# Antibody mutations against a Bacillaceae LAGLIDADG-domain protein, residue by residue

The target is a homing endonuclease LAGLIDADG domain-containing protein from Bacillaceae, possibly one domain of it.

Target sequence: MLKSWEAAYVAGIIDGEGTISFKNIDSKGKRNPVIAITSSDLKMLVFIQSLLSGSLSSKKMMISGQPTYIYTIEIKQKETIREALSQIQQFLRADHKKEEVERVLENFSSDSNRNILRPKQPASNMFLMEKAY

Starting antibody Fv, heavy-chain and light-chain variable domains: VH: EVQLVESGGGLVQPGGSLRLSCAASGYTFTNYDMNWVRQAPGKGLEWMGWIHTELDVAIYADSVKGRFTFSLDTSKSTAYLQMNSLRAEDTAVYYCARADQSQPPDYWGQGTLVTVSS VL: DIQMTQSPSSLSASVGDRVTITCKASQNIDDRLAWYQQKPGKAPKALIYSASSLESGVPYRFSGSGSGTDFTLTISSLQPEDFATYYCQQYGVFPWTFGQGTKVEIK

Modelled complex:
Amino acid sequence: MLKSWEAAYVAGIIDGEGTISFKNIDSKGKRNPVIAITSSDLKMLVFIQSLLSGSLSSKKMMISGQPTYIYTIEIKQKETIREALSQIQQFLRADHKKEEVERVLENFSSDSNRNILRPKQPASNMFLMEKAY
Amino acid sequence: EVQLVESGGGLVQPGGSLRLSCAASGYTFTNYDMNWVRQAPGKGLEWMGWIHTELDVAIYADSVKGRFTFSLDTSKSTAYLQMNSLRAEDTAVYYCARADQSQPPDYWGQGTLVTVSS
Amino acid sequence: DIQMTQSPSSLSASVGDRVTITCKASQNIDDRLAWYQQKPGKAPKALIYSASSLESGVPYRFSGSGSGTDFTLTISSLQPEDFATYYCQQYGVFPWTFGQGTKVEIK
Repeated sequence: MLKSWEAAYVAGIIDGEGTISFKNIDSKGKRNPVIAITSSDLKMLVFIQSLLSGSLSSKKMMISGQPTYIYTIEIKQKETIREALSQIQQFLRADHKKEEVERVLENFSSDSNRNILRPKQPASNMFLMEKAY
Repeated sequence: EVQLVESGGGLVQPGGSLRLSCAASGYTFTNYDMNWVRQAPGKGLEWMGWIHTELDVAIYADSVKGRFTFSLDTSKSTAYLQMNSLRAEDTAVYYCARADQSQPPDYWGQGTLVTVSS
Repeated sequence: DIQMTQSPSSLSASVGDRVTITCKASQNIDDRLAWYQQKPGKAPKALIYSASSLESGVPYRFSGSGSGTDFTLTISSLQPEDFATYYCQQYGVFPWTFGQGTKVEIK
């Protein structure tokens, strides 16, 4: 259970850097939602993990000959996603993100729906569109 | 030459505490992460966790989370492992192991034995 | 947590034999797999990273292959100094995990 300031913080991060995708294909071929946050800020992601759990991974990239480390937290458990999105929904400010989250939450209400619609935009473009508004 | 020297191992009673040190030399300490790995007698390797030496941020394996704490003294190029509430199953050789960030260990210390027995 | 399963748990072989050790991950780890050699009373020694990249100073008779969930360490012609225990390790998802080890013994 998130405190309101924790939910607002997570909502702000999801607005700016979060993606929701249906990449998680289970053993039966069903596509399930995944919340992913990718950042170079490890301390922020460790804090998000303390609030939402989730799996943390890292990737080394070479940019201009310098190693750069990118971290990703992924939340894949259906109930965890439902609880997190339900708690942060009221604090989202980006309209496209609000619509996306509403759609995901509606699909949890319909347990018979195995093919959840995917977001139209790739994750990398959401950040730029939110800033441009 | 890269060197990692663990110290501080010994005999401790159940419920006790012990602090291990890992003194690093031969490289820039904050350019590499430090891993802690243990091996019970006659058993395999168990990753215990990892600490980012520049950011001072740690990730722990579930088996030690809450009881063990990683820390650093970058002025001494030294990593520490504080072990509390020790149990018999914590008896092992404890290794520190250096790694480039997000990479597996490339250099290991020789290990220090911790025995938890009454 | 990602479970790493090595096969076989032990094997006996002669000098000159080709030895193959497998490691299976419980979920996809791409190429984020390392191999280690450990002799009794010694610290592990890094052999391979990124599934197939040989560490500096490791003899060319060692090679690694695989991606995703299935990985293999091969010793093309076993030497007397290769009798040891070998471990795989995934480093794709925290917590990082080791396989249970494969002991290679003289026949």

All structures and effects here were computed, not measured: each effect comes from comparing how a structure prediction model rated the interfaces. Residues are numbered sequentially along each chain.

## CDR-H3, CDR-L3 and CDR-L1 around target Ser58

Step 1 combined heavy-chain Ser102→Gly in CDR-H3 with light-chain Val93→Tyr in CDR-L3, and was expected to reduce affinity relative to the starting design, the first incumbent. Ser102 had hydrogen-bonded to target Ser58 and rested against target Tyr69, while Val93 only grazed target Ser55, Leu56 and Ser57. The variant's pose was too uncertain to read new contacts. Glycine has no side chain to replace serine's interactions, which may have contributed, but the bulky tyrosine came in at the same time. Neither mutation was kept.

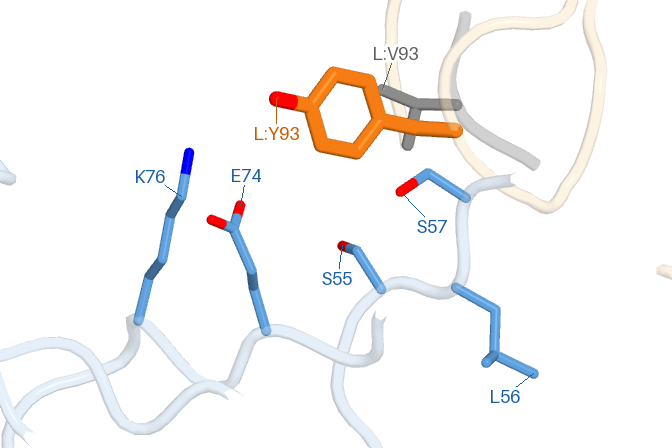
Light-chain Val93→Tyr, with the old side chain gray, the new one orange, and target Ser55, Leu56, Ser57, Glu74 and Lys76 blue. Each close-up shows one of several predicted models, with close polar atoms joined by dashes; only those that persist from model to model count as bonds in the text.

Step 2 tried heavy-chain Asp100→Ile in CDR-H3. Predicted affinity decreased, so the starting design remained the incumbent. Asp100 had formed a salt bridge with target Lys60 and a hydrogen bond to target Tyr69. Isoleucine can do neither, and losing the negative charge beside a lysine is the likely reason, although the new pose was not modelled confidently.

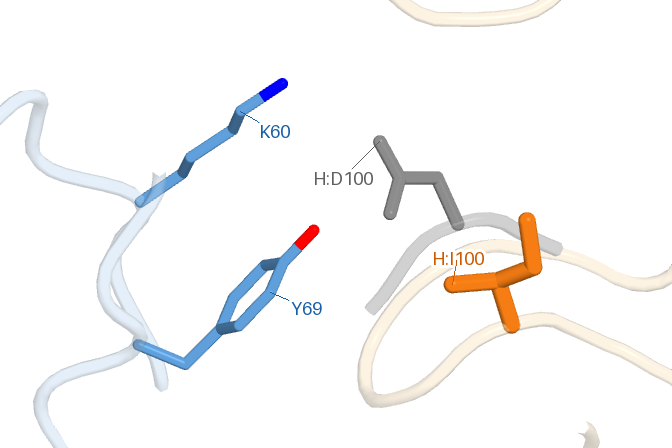
Heavy-chain Asp100→Ile beside target Lys60 and Tyr69.

Step 3 put light-chain Arg32→Lys in CDR-L1 together with Trp96→Leu in CDR-L3; the pair was expected to be a weaker binder and was dropped. Arg32 had brushed target Ser58 and Lys59, and Trp96 had no lasting contact with the target. With no reliable pose for the variant, the contacts do not show which change mattered.

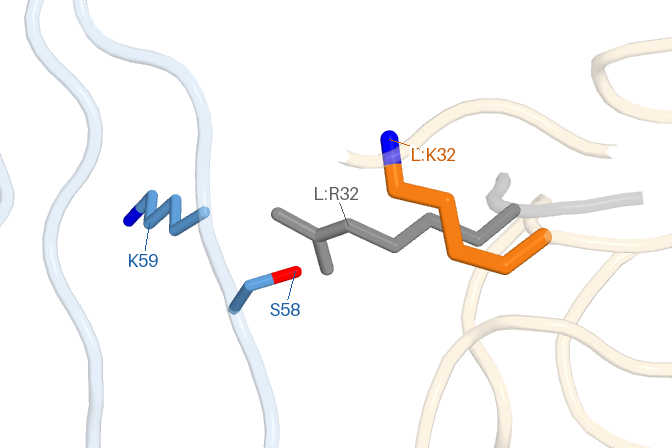
Light-chain Arg32→Lys near target Ser58 and Lys59.

## CDR-H1, CDR-H3 and CDR-H2 on the heavy chain

Step 4 changed heavy-chain Asp33→Pro in CDR-H1. This mutation was expected to enhance affinity, and it became part of the incumbent. Neither side chain held any lasting contact with the target. The differences appeared elsewhere: heavy-chain Gln101 gained a hydrogen bond to target Tyr71, and the side chain of light-chain Arg32 gained one to the backbone of target Ser58. Proline is more rigid than aspartate, so an indirect effect on the binder's loops is possible, but the contacts do not prove it.

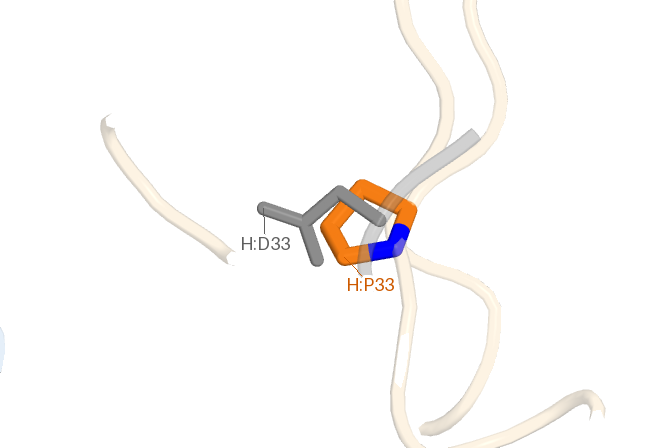
Heavy-chain Asp33→Pro, with no target residue close enough to be drawn.

Step 5 joined heavy-chain Asp100→Lys with Gln103→Asn, both in CDR-H3. Against the incumbent carrying Pro33, predicted affinity decreased sharply, and both mutations were discarded. Asp100 had again paired with target Lys60 and hydrogen-bonded to target Tyr69, whereas Gln103 just touched Lys60. Lysine at position 100 would set positive charge against positive charge, a probable cause of much of the loss. The share due to Asn103 cannot be separated, and the variant's own pose was uncertain.

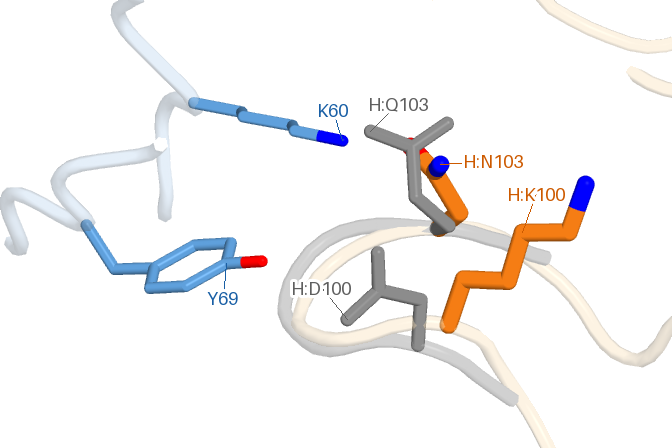
Heavy-chain Asp100→Lys and Gln103→Asn, laid onto the earlier design's pose, with target Lys60 and Tyr69.

Step 6 replaced heavy-chain Val57→Met in CDR-H2, and the result was expected to be a weaker binder, leaving the incumbent unchanged. Val57 had sat against target Leu42, Lys43 and Val46, a largely greasy patch on a helix. Methionine is also hydrophobic, so polarity is not the explanation. Its longer, more flexible chain may have suited the patch less well, but no confident pose was available to check.

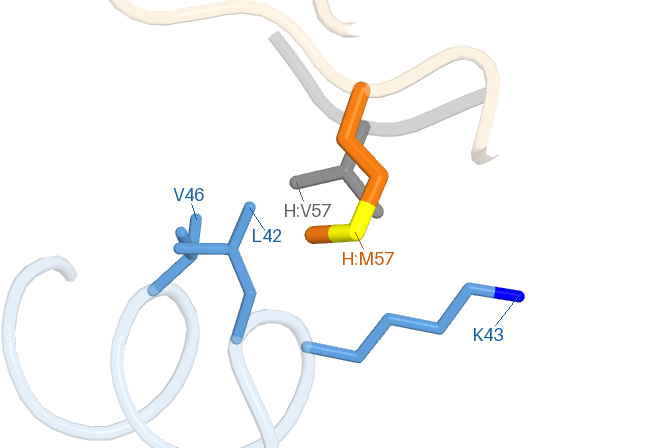
Heavy-chain Val57→Met near target Leu42, Lys43 and Val46.

## CDR-L3 and its neighbours along the target strand

Step 7 introduced light-chain Val93→Ile and Phe94→Asp, adjacent in CDR-L3. The double mutant was expected to reduce affinity greatly and was not carried forward. Phe94 had covered target Leu56 and Ser57, and its backbone had hydrogen-bonded to the backbone of Leu56; Val93 had only light contact with Ser55, Leu56 and Ser57. A charged aspartate is a poor substitute for an aromatic ring against leucine, which probably hurt, though Ile93 may have added to the loss. The new arrangement could not be modelled with confidence.

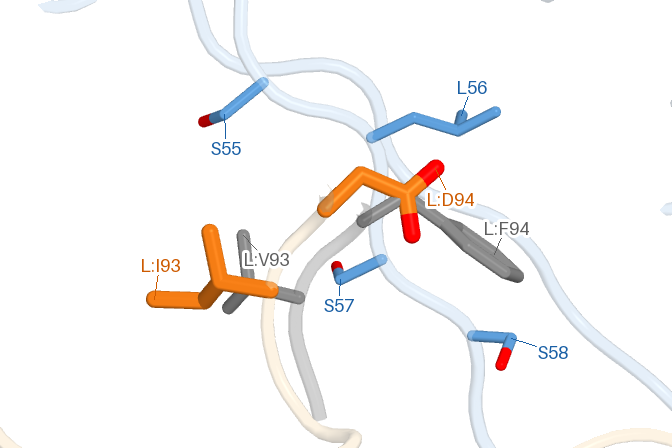
Light-chain Val93→Ile and Phe94→Asp, laid onto the earlier design's pose, with target Ser55, Leu56, Ser57 and Ser58.

Step 8 returned to CDR-H3 with heavy-chain Ser102→Arg. Predicted affinity decreased by a large margin, and Ser102 stayed. The serine had hydrogen-bonded to target Ser58 and leaned on target Tyr69. Arginine is much larger and positively charged, a likely handicap close to target Lys60, but its modelled position was unreliable.

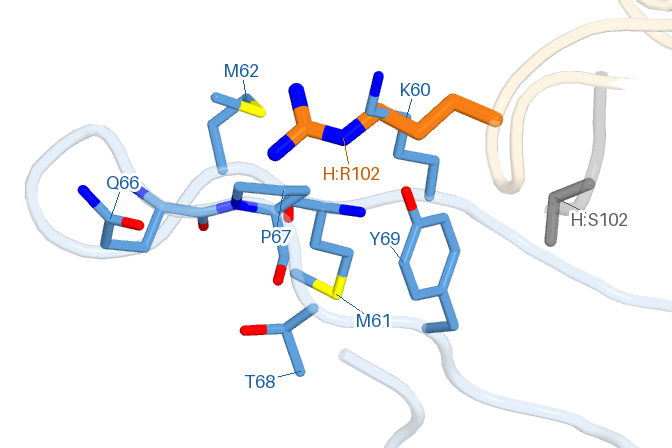
Heavy-chain Ser102→Arg, laid onto the earlier design's pose, with target Lys60, Met61, Met62, Gln66, Pro67, Thr68 and Tyr69.

Step 9 paired heavy-chain Ser102→Gly with light-chain Gly92→Ile in CDR-L3; together they were expected to reduce affinity, and the incumbent held. Here the new contacts were readable. Gly102 merely grazed target Ser58, losing the serine's hydrogen bond and its contact with Tyr69. Ile92 brushed target Ser57 and Ser58, just as Gly92 had. The visible loss was therefore at position 102, though a cost from the bulkier Ile92 cannot be excluded.

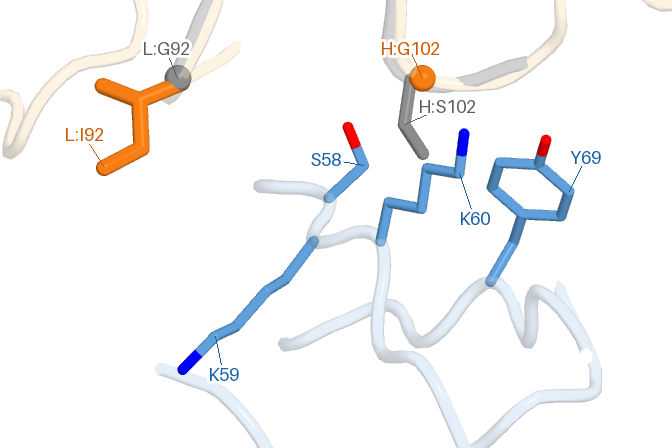
Heavy-chain Ser102→Gly and light-chain Gly92→Ile near target Ser58, Lys59, Lys60 and Tyr69.

Step 10 coupled heavy-chain His52→Ile in CDR-H2 with light-chain Phe94→Met in CDR-L3. It was expected to be a far weaker binder, and neither mutation was retained. His52 had lain against target Leu42, and Phe94 had covered Leu56 and Ser57. Methionine is hydrophobic but lacks the flat aromatic ring, which may matter at position 94. With two changes and no dependable pose, that remains tentative.

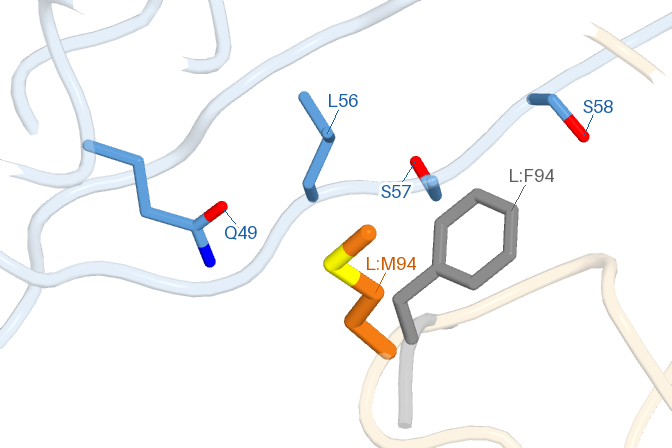
Light-chain Phe94→Met near target Gln49, Leu56, Ser57 and Ser58.

## CDR-L1 beside the target lysines

Step 11 changed light-chain Arg32→Gln in CDR-L1, and predicted affinity increased by a large margin, making this the new incumbent. Both side chains hydrogen-bonded to the backbone of target Ser58. Glutamine kept that bond without arginine's positive charge, a plausible advantage near target Lys59 and Lys60. Elsewhere, heavy-chain Asp100 now also packed against Tyr69, heavy-chain Gln103 settled on Lys60, and the backbone of light-chain Gly92 bonded to that of Ser58.

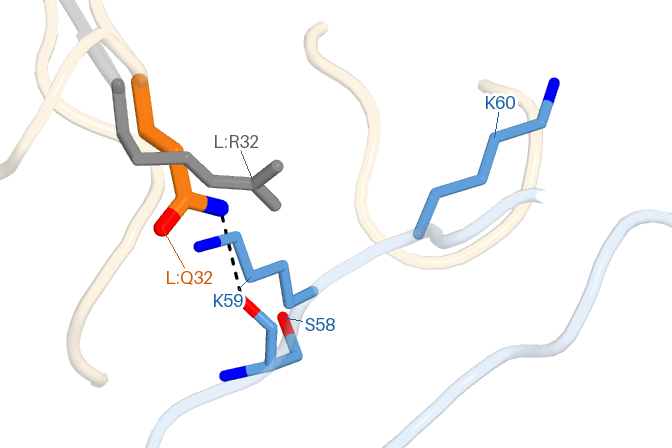
Light-chain Arg32→Gln near target Ser58, Lys59 and Lys60.

Step 12 altered the same position again, Gln32→Lys. This was expected to reduce affinity greatly, so Gln32 was kept. Lys32 had no lasting target contact, and the hydrogen bond to Ser58's backbone disappeared. So did the Gln103 contact with Lys60 and the Gly92 backbone bond, while heavy-chain Ile59 gained contact with Leu56. Restoring a positive charge near the target's lysines is the likely problem.

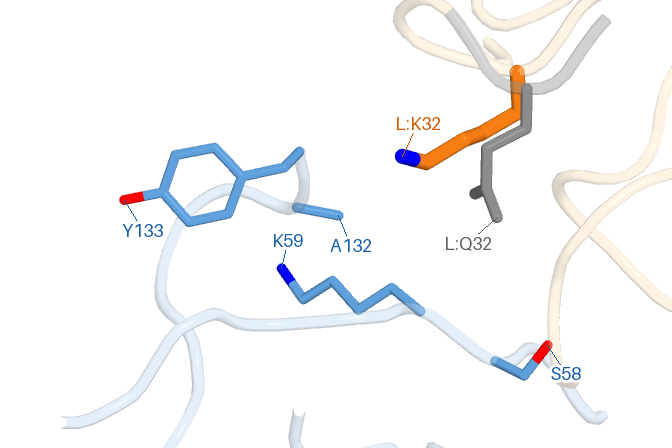
Light-chain Gln32→Lys near target Ser58, Lys59, Ala132 and Tyr133.

## CDR-L3, CDR-H3 and CDR-H2 together

Step 13 trimmed light-chain Val93→Ala in CDR-L3 and was expected to yield a weaker binder; Val93 remained. Both residues only skimmed target Ser55, Leu56 and Ser57. Heavy-chain Leu55 gained contact with Leu42, and Ile59 with Leu56, but Gly92 lost its backbone bond to Ser58. Alanine's smaller size may have disturbed the loop, though the mixed contact changes do not settle it.

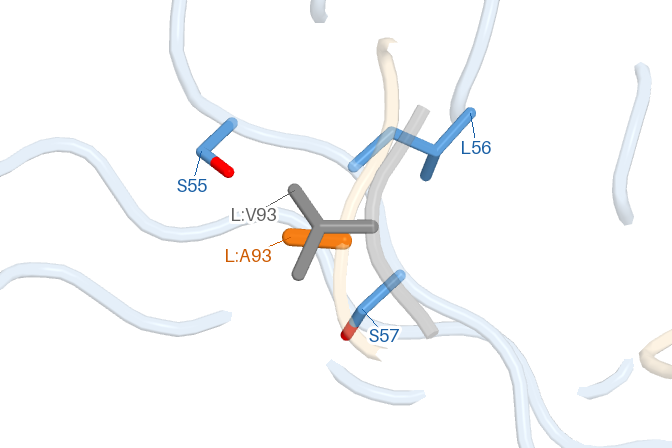
Light-chain Val93→Ala near target Ser55, Leu56 and Ser57.

Step 14 brought in heavy-chain Ser102→Ala and light-chain Val93→Thr. The pair was expected to enhance affinity and joined the incumbent. In the preceding pose Ser102 no longer hydrogen-bonded to Ser58 but packed against Ser58, Lys59 and Lys60, and Ala102 covered the same three residues. Thr93 likewise preserved Val93's light touches. Since the contacts were unchanged, they explain neither the gain nor how the two mutations shared it.

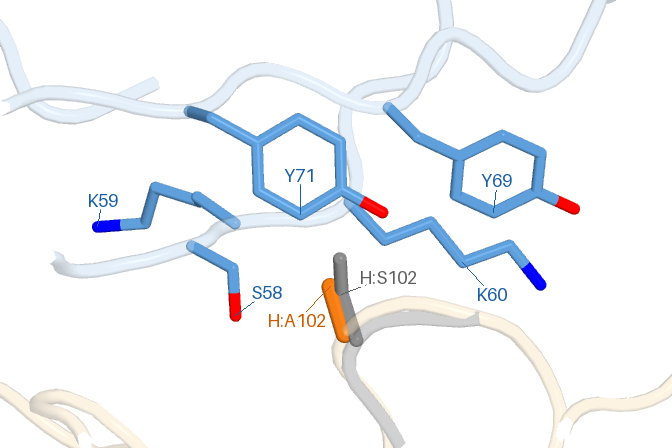
Heavy-chain Ser102→Ala near target Ser58, Lys59, Lys60, Tyr69 and Tyr71.

Step 15 tested light-chain Phe94→Ser on its own. Predicted affinity decreased greatly, and the phenylalanine was kept. Ser94 hydrogen-bonded to target Gln49 and rested on Ser55, giving up Phe94's backbone bond to Leu56 and its cover over Leu56, Ser57 and Ser58. The whole binder shifted: heavy-chain Val57 left Leu42 and Lys43, and Asp100 no longer packed on Tyr69. New contacts, including a salt bridge from heavy-chain Glu54 to Lys43, evidently did not compensate. Serine is probably too small and polar to replace the ring.

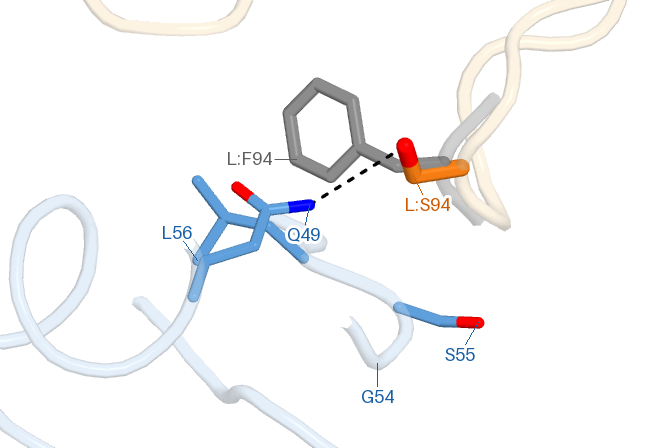
Light-chain Phe94→Ser, with the old binder laid onto the new pose, near target Gln49, Gly54, Ser55 and Leu56.

Step 16 united heavy-chain Val57→Leu in CDR-H2 with Asp100→Glu in CDR-H3, and this combination was expected to be a stronger binder than the incumbent, which it replaced. Leu57 covered Leu42, Lys43 and Val46 as valine had. Glu100 preserved the salt bridge with Lys60 and the hydrogen bond to Tyr69, while packing against both. His52 lost its contact with Leu42, and Phe94 its contacts with Ser57 and Ser58. Keeping hydrophobicity at 57 and negative charge at 100 fits the result, but the two contributions cannot be divided.

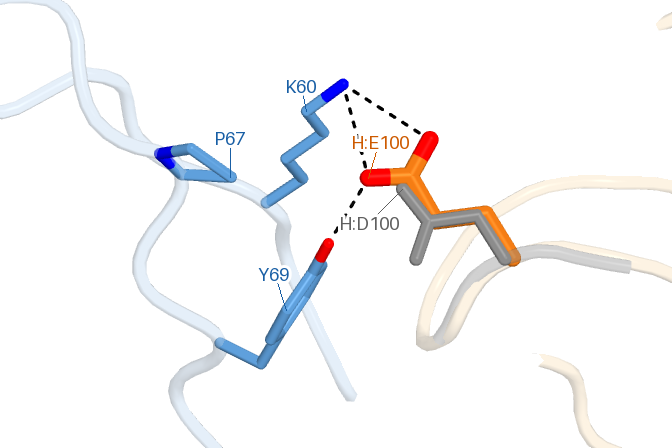
Heavy-chain Asp100→Glu near target Lys60, Pro67 and Tyr69.

## The final design and what this target wants

The last incumbent was the best overall, with a far higher predicted affinity than the start. It carries heavy-chain Pro33, Leu57, Glu100 and Ala102, and light-chain Gln32 and Thr93.

Final design, heavy-chain and light-chain variable domains: VH: EVQLVESGGGLVQPGGSLRLSCAASGYTFTNYPMNWVRQAPGKGLEWMGWIHTELDLAIYADSVKGRFTFSLDTSKSTAYLQMNSLRAEDTAVYYCARAEQAQPPDYWGQGTLVTVSS VL: DIQMTQSPSSLSASVGDRVTITCKASQNIDDQLAWYQQKPGKAPKALIYSASSLESGVPYRFSGSGSGTDFTLTISSLQPEDFATYYCQQYGTFPWTFGQGTKVEIK

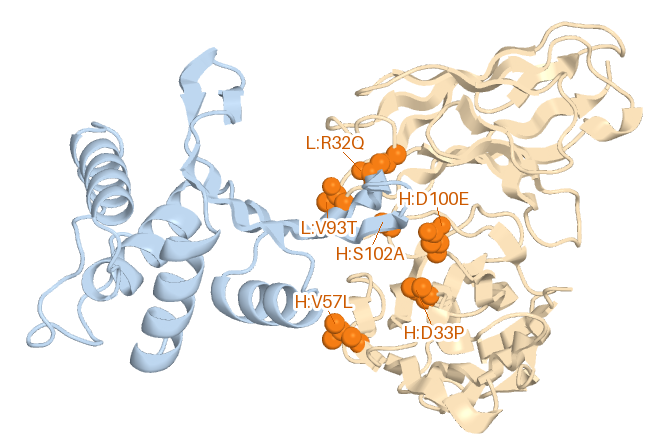
The whole final complex, with the target pale blue, the binder pale orange, and side chains that differ from the start as orange spheres.

The predictions favor a negative charge at heavy-chain position 100, facing target Lys60 and Tyr69; isoleucine fared worse, as did lysine in a pair. Light-chain 32 favors a neutral side chain that can hydrogen-bond to Ser58's backbone, and lysine is best avoided there. Light-chain 94 favors phenylalanine over Leu56: serine alone was costly, and aspartate and methionine fared badly in pairs.

Heavy-chain 57 suits a compact hydrophobic residue against Leu42, Lys43 and Val46. Valine and leucine both served, the latter only tested alongside Glu100, while methionine did not. At heavy-chain 102, small but not absent seems best: arginine lost heavily, glycine lost in two pairs, and alanine succeeded in one. Light-chain 93 tolerated threonine in that same pair, while alanine alone was unfavorable. Heavy-chain Trp50 and Leu55 on Leu42, and Gln101 at Tyr69 and Tyr71, complete the modelled interface, but were never varied, so their importance is open. Proline at heavy-chain 33 is a reminder that a residue without target contact can still shift the prediction.